# Supplementary Note: Stepwise mutation of a minibinder against the immunity protein Imm1

The target is Imm1, an immunity protein from Bacteroidota; such proteins protect bacteria from toxins. The binder is an 87-residue helical minibinder.

Target sequence: MIGAQFLIEDFKSDSNINDYKPYFLDYEANINEYSNSGYFEYKNEEGGDITLFFVAVNGKFSLRYDDNIPNSSSEPSYYSIGNPDSINQIIDAGDENMIPLGSLLDADTAWLVINEFFEHPKQKSTSIKWVNAEQLDWDGVE

Starting binder sequence: MTIEEARRYLERVREEGIRRIREHPDLDEKEKRNLIRVLNRVLRFVRGKLEELSPKSPEELLKIIIFKVRFQLPGEAYRTLKSIVEQ

Predicted starting complex, target first:
């Protein structure tokens, strides 16, 4: 079961992916119904969670994959890479949501990754490249 | 709750949160700075949106704070700051 959280909305513990398709694929028609950020969450039965965060900027989407399952050997947090040339440029995506500019994906690509998360949340998508969040230059970010 | 009551609550959360972070026995200085930075950023966001959010209770404000904290921190750091703020 995949939970979903948008700012102000109640957490929905058994979300249907089709409820969110217009938000990602028809962004301008739906921007005023939700904040520009939220997350999808998989709760592991043996403890921990895996979360896919999103931030929307003008119809593109920055994704962050957090694996918080105990005893995982992987690094805990990865950002999508849409444009590697700007991945170290940190911007305010609105509401003080600081993201790498190069993490923004086209809507179709972001939606593909979200579908994969709903189908197999324990596997970080192989349809895009990711960067470890700790390898980015956060210096100077307030 | 009124906007002024909400502002006083947020300042109390900030003051107590920073104190608890600085006194935390298990955090190193880099971790303390990171948690204080995130706490301040989150509280600035919530303070700036009080009219839009129109919170009805301290519990509602806390929920919003925790949402933003989770968005900005990976798991263990999130759990630590969440625990500090919920005290």
């Amino acid at each position: 079961m995949i939970g979903a959280q948008f700012l102000i909305e109640d957490f929905k513990s058994d979300s249907n992916i089709n409820d969110y398709k217009p938000y990602f694929l028809d962004y301008e028609a739906n921007i005023n119904e939700y904040s520009n950020s939220g997350y999808f969450e998989y709760k592991n039965e043996e403890g921990g969670d895996i979360t896919l965060f999103f931030v929307a900027v003008n119809g593109k989407f920055s994704l962050r994959y957090d694996d918080n399952i105990p005893n995982s050997s992987s690094e805990p947090s990865y950002y999508s890479i849409g444009n590697p040339d700007s991945i170290n440029q940190i911007i305010d995506a609105g509401d003080e949501n600081m993201i790498p500019l190069g993490s923004l994906l086209d809507a179709d690509t972001a939606w593909l990754v979200i579908n994969e998360f709903f189908e197999h949340p324990k596997q970080k998508s192989t349809s895009i490249k990711w960067v470890n969040a700790e390898q980015l230059d956060w210096d100077g970010v307030e | 709750m009124t906007i002024e009551e909400a502002r006083r609550y947020l300042e109390r959360v900030r003051e107590e949160g920073i104190r608890r972070i600085r006194e935390h026995p298990d955090l190193d200085e880099k971790e303390k700075r990171n948690l204080i930075r995130v706490l301040n950023r989150v509280l600035r966001f919530v303070r700036g949106k009080l009219e839009e959010l129109s919170p009805k209770s301290p519990e509602e404000l806390l929920k919003i704070i925790i949402f933003k904290v989770r968005f900005q921190l990976p798991g263990e750091a999130y759990r630590t700051l969440k625990s500090i703020v919920e005290q």

The target site combines a β-sheet face (including Ser37, Gly38, Tyr39, Glu41, Thr51 and Phe53) with nearby loops: Phe6 to Ile8, Asp95 and Glu96, and Trp138 to Glu142. It is greasy in the middle and largely acidic around the edge.

The binder's helix 2 faces the acidic loops with Arg37, Arg41, Arg44, Phe45 and Lys49. Its helix 3 covers the sheet with Phe67, Lys68, Arg70 and Phe71. Structures and binding changes alike are a computational model's predictions, not observations. Each step is compared with the reference, the best design so far, which at first is the starting binder.

## 1. Ile64Trp

Binder Ile64, on helix 3, has no steady contact with the target. The mutation puts a large aromatic side chain there. The model sees no real change in binding, and the reference stays. Trp64 now packs against target Leu7 and Ile8, but this added greasy contact brings no predicted benefit.

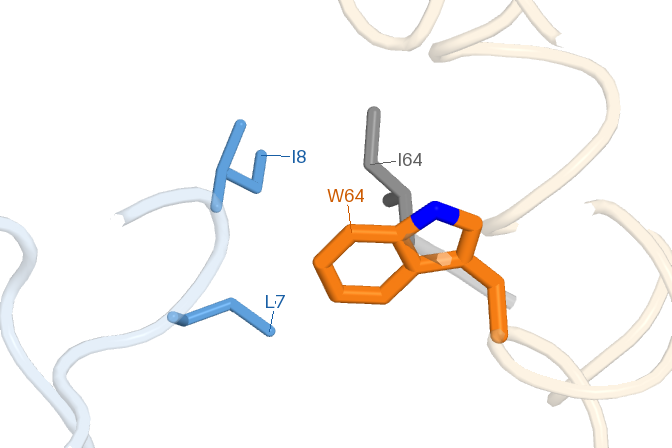
Ile64Trp beside target Leu7 and Ile8, with the old side chain gray, the new one orange and the target blue. Here and below, any dashes link polar atoms that lie close in one sampled model; the text follows the consensus of the predictions, so the two can differ.

## 2. Lys49Pro + Ile64Val

Lys49, on helix 2, forms a salt bridge with target Asp95, while Ile64 has no steady contact. One mutation removes a positive charge and puts proline in a helix; the other trims a greasy side chain slightly. Together they give a predicted loss, so the reference stays. The model finds no dependable binding arrangement for the pair. Losing the charge opposite Asp95, or proline's poor fit within a helix, may contribute.

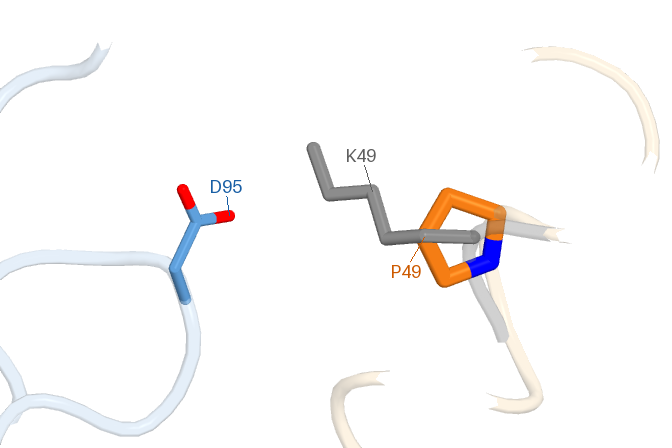
Lys49Pro laid onto the earlier design's pose, near target Asp95.

## 3. Phe67Tyr + Arg70Leu

Both residues are on helix 3. Phe67 packs on target Gln5 and Tyr39. Arg70 lies against Tyr39 and Phe53, pairs with the acids Glu41 and Asp49, and hydrogen-bonds to Thr51. A predicted loss follows, and the reference is kept. No trustworthy pose emerges. Leucine cannot replace arginine's charge or hydrogen bonds, which is a likely factor, though the pair does not isolate it from the change at 67.

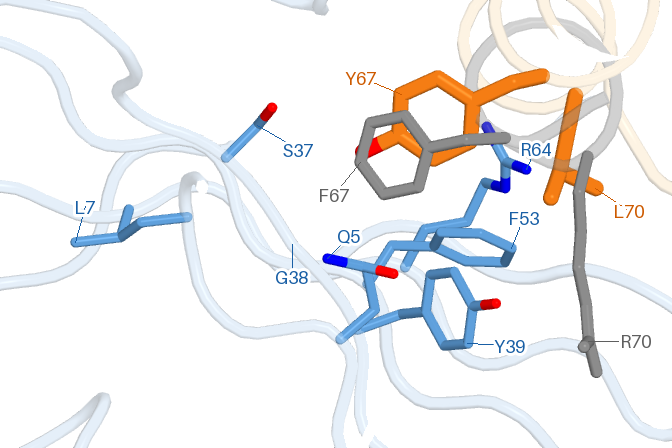
Phe67Tyr and Arg70Leu, with target Gln5, Leu7, Ser37, Gly38, Tyr39, Phe53 and Arg64.

## 4. Arg79Ile

Arg79, on helix 4, only grazes target Asn68. Isoleucine removes its charge and polarity. Predicted binding is essentially unchanged, leaving the reference in place. Ile79 has no steady contact, and binder Arg41 no longer packs on target Met98. Since Arg79 contributes little contact here, its replacement plausibly matters little.

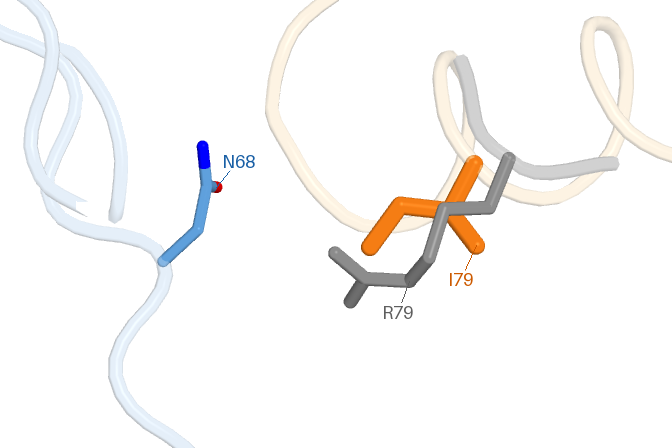
Arg79Ile near target Asn68.

## 5. Lys49Ile

This mutation acts alone on Lys49 and its salt bridge with target Asp95, replacing the charged side chain with a greasy one. The result is a predicted loss; the reference does not move. The model cannot place the variant with confidence. The simplest inference is that isoleucine cannot answer the negative charge of Asp95.

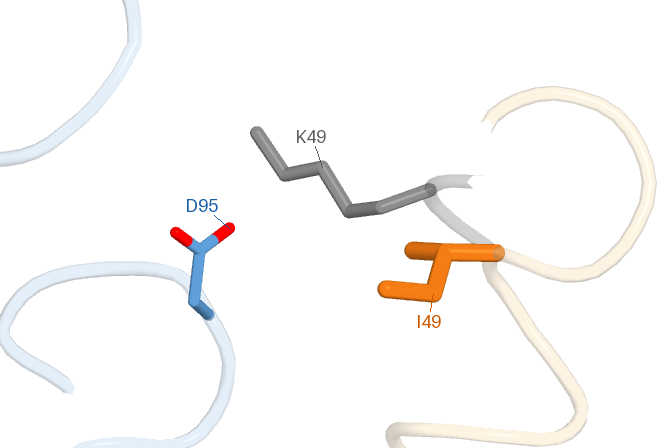
Lys49Ile near target Asp95.

## 6. Phe45Tyr + Lys68Arg

Phe45, on helix 2, packs on target Asp95. Lys68, on helix 3, hydrogen-bonds to the backbone of Asp95 and to Asn97. Both mutations look mild: one adds a hydroxyl to an aromatic ring, the other keeps a positive charge. Even so, the model predicts weaker binding, and the reference remains. With no settled pose to examine, the contacts do not explain the loss or show which mutation causes it.

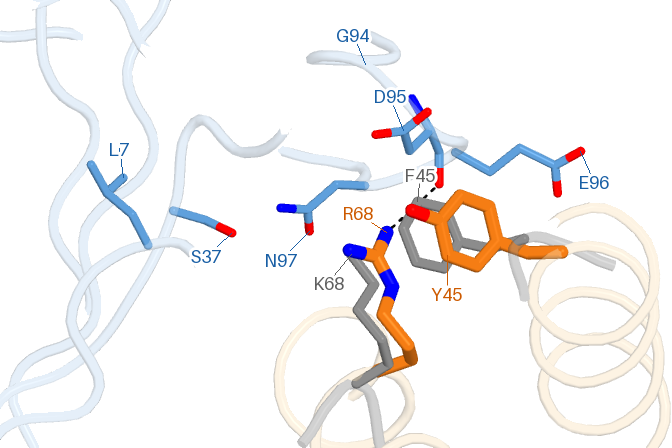
Phe45Tyr and Lys68Arg, with target Leu7, Ser37, Gly94, Asp95, Glu96 and Asn97.

## 7. Lys49Leu + Lys68Glu

Here both lysines near target Asp95 change: Lys49, with its salt bridge, and Lys68, with its hydrogen bonds to the Asp95 backbone and Asn97. One becomes greasy, the other acidic. This too is a predicted loss, and the reference carries on. No reliable interface is modelled. Removing positive charge beside an acidic loop, and adding a negative one, probably hurts, but the two contributions cannot be separated.

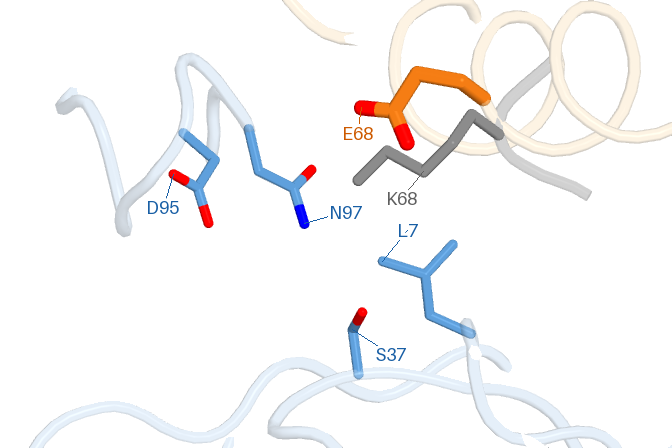
Lys68Glu, with target Leu7, Ser37, Asp95 and Asn97.

## 8. Arg37Tyr + Lys68Arg

Arg37, on helix 2, packs on target Glu142; Lys68 keeps the hydrogen bonds described above. Tyrosine exchanges a charge for an aromatic ring, while arginine preserves the charge at 68. Predicted binding falls, so the reference is unchanged. The model offers no firm pose. Loss of positive charge near Glu142 is one possible reason, but the mutation at 68 clouds it.

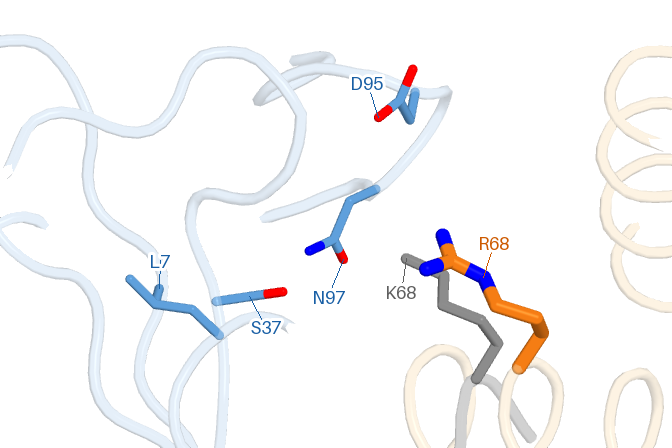
Lys68Arg, with target Leu7, Ser37, Asp95 and Asn97.

## 9. Arg44Asn + Phe71Asp

Arg44, on helix 2, forms a salt bridge with target Glu96. Phe71, on helix 3, packs on Ser37, Phe53 and Val55, and its backbone hydrogen-bonds to Arg64. The mutations remove one charge and place another in a greasy patch. The outcome is a predicted loss, with the reference retained. No convincing pose is found. An acid among nonpolar neighbors is a poor match, though the loss of Arg44 may matter as well.

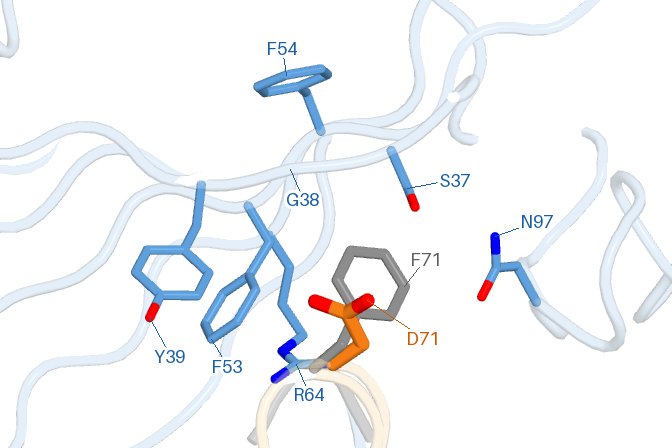
Phe71Asp laid onto the earlier design's pose, with target Ser37, Gly38, Tyr39, Phe53, Phe54, Arg64 and Asn97.

## 10. Arg41Phe + Phe71Tyr

Arg41, on helix 2, packs on target Glu96 and Met98 and forms a salt bridge with Glu96. Phe71 has the sheet contacts just described. Phenylalanine removes the charge at 41; tyrosine adds a hydroxyl at 71. The model again predicts a loss, and the reference holds. The pose is too uncertain to interpret. Losing Arg41's charge opposite Glu96 may be part of the cause, but the pair leaves this open.

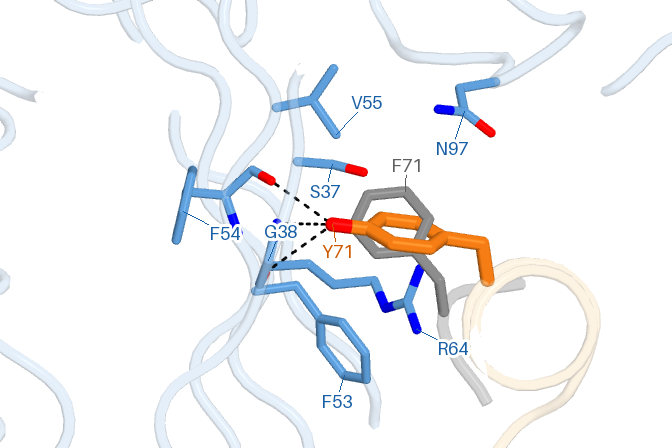
Phe71Tyr, with target Ser37, Gly38, Phe53, Phe54, Val55, Arg64 and Asn97.

## 11. Arg37Asn + Glu76Arg

Arg37 packs on target Glu142, and Glu76, on helix 4, just brushes Asn68. Asparagine is shorter and uncharged; arginine reverses the charge at 76. This pair brings a predicted gain and becomes the new reference. The side chain of Asn37 hydrogen-bonds to the Val141 backbone and packs on Val141 and Glu142, while that of Arg76 hydrogen-bonds to the Ser73 backbone.

Elsewhere, binder Arg33 gains a salt bridge with Asp139, and Gln72 packs on and hydrogen-bonds to Asn97. Salt bridges from Arg41 to Glu96 and from Lys49 to Asp95 disappear, as does Lys68's bond to the Asp95 backbone. The new polar contacts may outweigh these losses, but credit cannot be divided between the mutations.

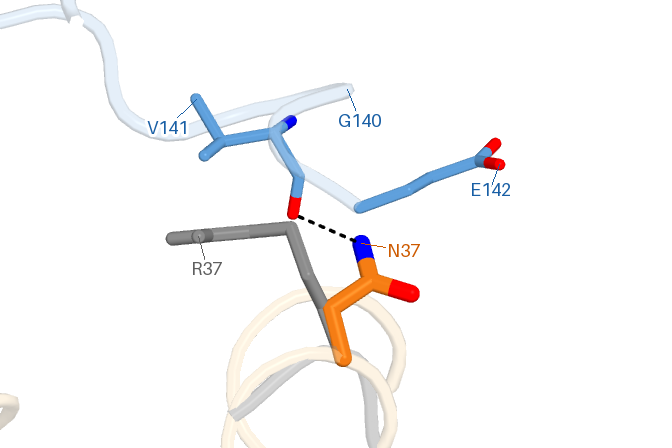
Arg37Asn with the old binder laid onto the new pose, near target Gly140, Val141 and Glu142.

## 12. Asn34Arg + Ile66Asp

In the new reference, Asn34, on helix 2, lightly touches target Trp138, and Ile66, on helix 3, has no steady contact. Both mutations introduce charge, one positive and one negative. Another predicted gain results, and this design becomes the reference. Arg34 forms a salt bridge with target Glu134, a sensible pairing of opposite charges; Asp66 still touches nothing steadily. Phe67 now packs on Phe6 and Phe71 on Val55, while Asn37 stops packing on Val141. The effects of the two mutations remain unseparated.

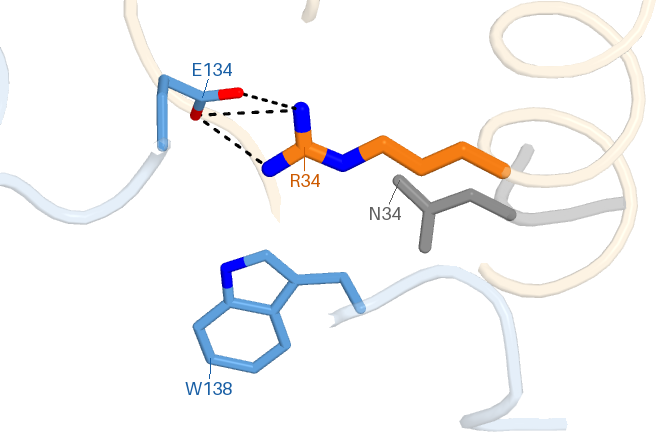
Asn34Arg near target Glu134 and Trp138.

## 13. Asn37Phe

The side chain of Asn37 hydrogen-bonds to the Val141 backbone and packs on Glu142. Phenylalanine offers a larger, greasy surface instead. The model predicts a large loss, and the reference stands. Phe37 does pack on Val141 and Glu142, and Arg41 gains a salt bridge with Glu96. However, Arg34 loses its salt bridge with Glu134, Arg41 its packing on Glu142, and Phe71 its packing on Tyr39. Phenylalanine's side chain cannot supply the lost hydrogen bond, a likely part of the penalty.

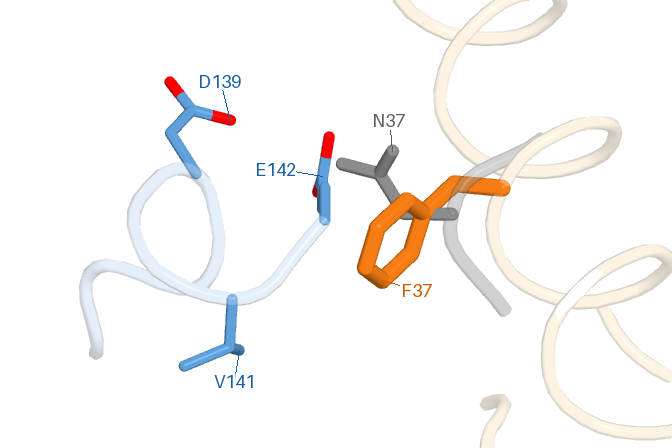
Asn37Phe near target Asp139, Val141 and Glu142.

## 14. Asn37Gln

Glutamine keeps asparagine's amide group on a longer side chain, testing the same contacts with the Val141 backbone and Glu142. There is a predicted loss, and the reference is not replaced. Gln37 only skims Trp138 and Val141, and Arg41 no longer packs on Glu142. Similar polarity is evidently not enough in the model; the extra length probably fits less well.

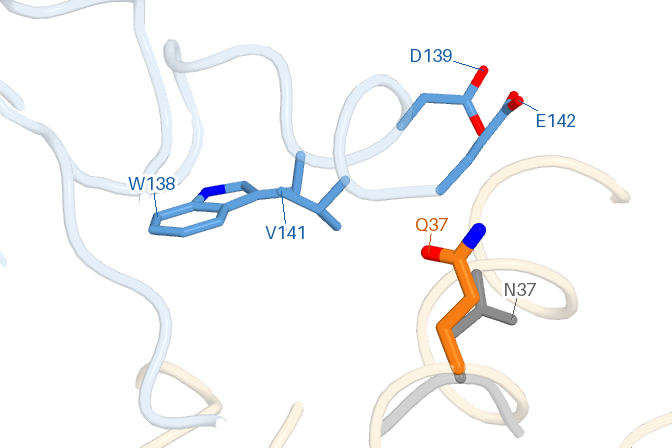
Asn37Gln near target Trp138, Asp139, Val141 and Glu142.

## 15. Arg44Tyr

Arg44 holds its salt bridge with target Glu96. Tyrosine keeps some polarity but gives up the positive charge. A large predicted loss follows, so the reference persists. Tyr44 makes only faint contact with Glu96, and Arg41 loses its packing on Glu142. The missing charge opposite Glu96 is the likeliest reason.

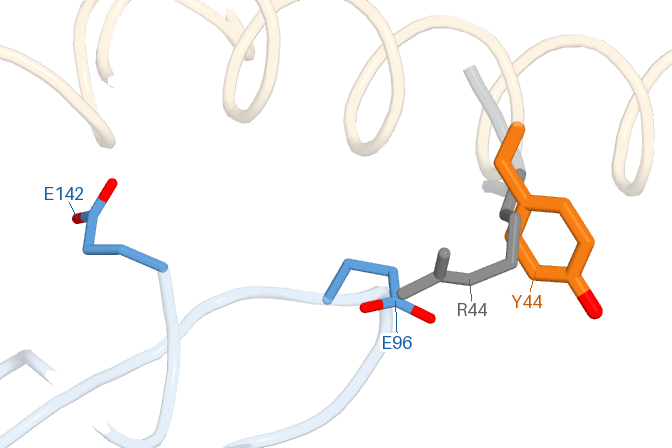
Arg44Tyr near target Glu96 and Glu142.

## 16. Arg41Lys + Arg76Trp

Arg41 packs on target Glu96, Met98 and Glu142, and its side chain hydrogen-bonds to the Val141 backbone. The backbone of Arg76 hydrogen-bonds to Glu75. Lysine retains the charge at 41; tryptophan replaces charge with a large aromatic group at 76. Predicted binding drops sharply, and the reference survives.

Lys41 packs only on Glu96, and Trp76 scarcely meets Glu75. Lys63 gains a salt bridge with Asp10, but Asn37 loses its packing on Glu142 and Phe71 its packing on Tyr39. Lysine's shared charge does not preserve Arg41's wider contacts, although the mutation at 76 may also contribute.

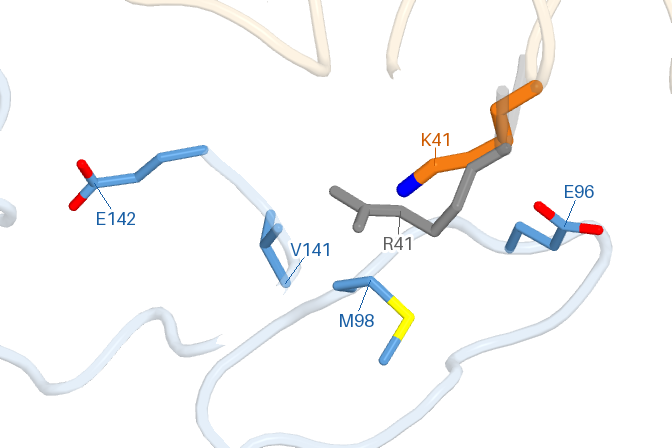
Arg41Lys near target Glu96, Met98, Val141 and Glu142.

## 17. Phe71Ile

Phe71 packs on target Ser37, Gly38, Tyr39, Phe53 and Val55, while its backbone hydrogen-bonds to Arg64. Isoleucine stays greasy but is smaller and not aromatic. This single mutation yields a predicted gain and sets a new reference. Ile71 keeps the backbone hydrogen bond but packs steadily only on Ser37 and Gly38. Fewer contacts do not explain a gain; a compact nonpolar side chain may simply suit the spot better.

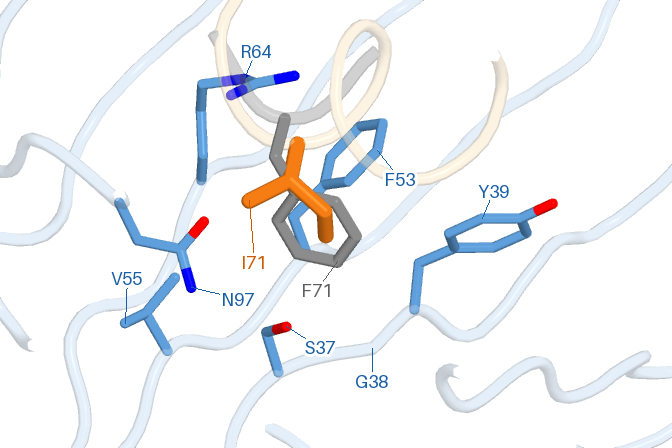
Phe71Ile, with target Ser37, Gly38, Tyr39, Phe53, Val55, Arg64 and Asn97.

## 18. Arg34Val

Arg34 pairs with target Glu134. Valine abandons that salt bridge for a small greasy side chain. The model finds the two designs about equal, so the reference is retained. Val34 packs on Trp138, and this nonpolar contact may offset the lost charge pairing.

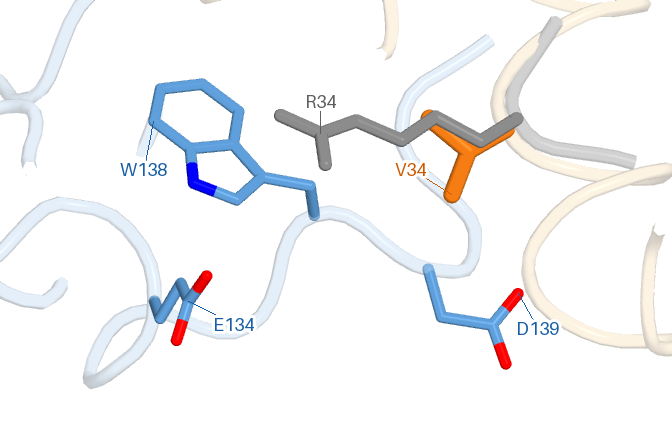
Arg34Val near target Glu134, Trp138 and Asp139.

## The final design

The best design is the reference set by Phe71Ile. It carries Asn34Arg, Arg37Asn, Ile66Asp, Phe71Ile and Glu76Arg, with a large predicted gain over the start and a confidently modelled interface.

Final binder sequence: MTIEEARRYLERVREEGIRRIREHPDLDEKEKRRLINVLNRVLRFVRGKLEELSPKSPEELLKIIDFKVRIQLPGRAYRTLKSIVEQ

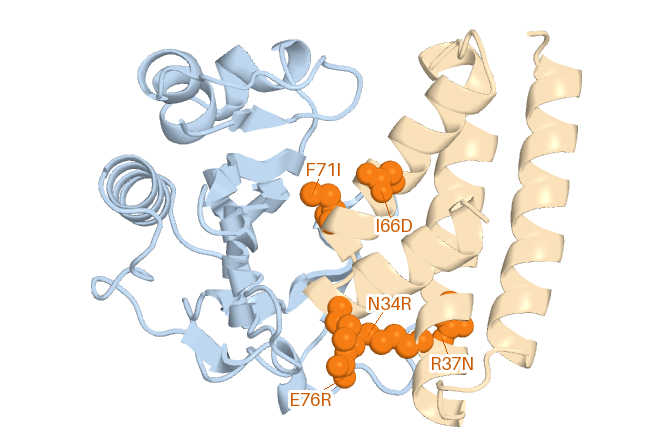
The whole final complex, with the target pale blue, the binder pale orange and the side chains that differ from the start shown as orange spheres.

## What this target wants from a binder

The predictions favor a helix 2 that meets the acidic loops with well-placed polar and positive side chains. Arginine at 44 suits target Glu96, and tyrosine there is costly. Arginine at 41 reaches Met98, Glu142 and the Val141 backbone; its replacements also fare poorly, but always alongside a second mutation. Position 37 favors asparagine, whose side chain bonds to the Val141 backbone; glutamine and especially phenylalanine do worse. Position 34 is more tolerant, accepting arginine facing Glu134 or valine against Trp138.

On helix 3, the sheet favors a compact greasy residue at 71. Isoleucine improves on phenylalanine, while aspartate and tyrosine appear only in losing pairs. Keeping Phe67 for its greasy contacts, Arg70 for Glu41 and Thr51, and Lys68 for the Asp95 backbone and Asn97 is prudent, though no mutation tests any of them alone.

Lysine at 49 outperforms isoleucine in the starting design, yet its salt bridge is absent from the final interface, so its lasting value is unclear. Positions 64 and 79 appear tolerant, at least in the starting design. The main things to avoid are giving up positive charge opposite Glu96 and assuming that more greasy surface, or a chemically similar side chain, will preserve a precise polar contact.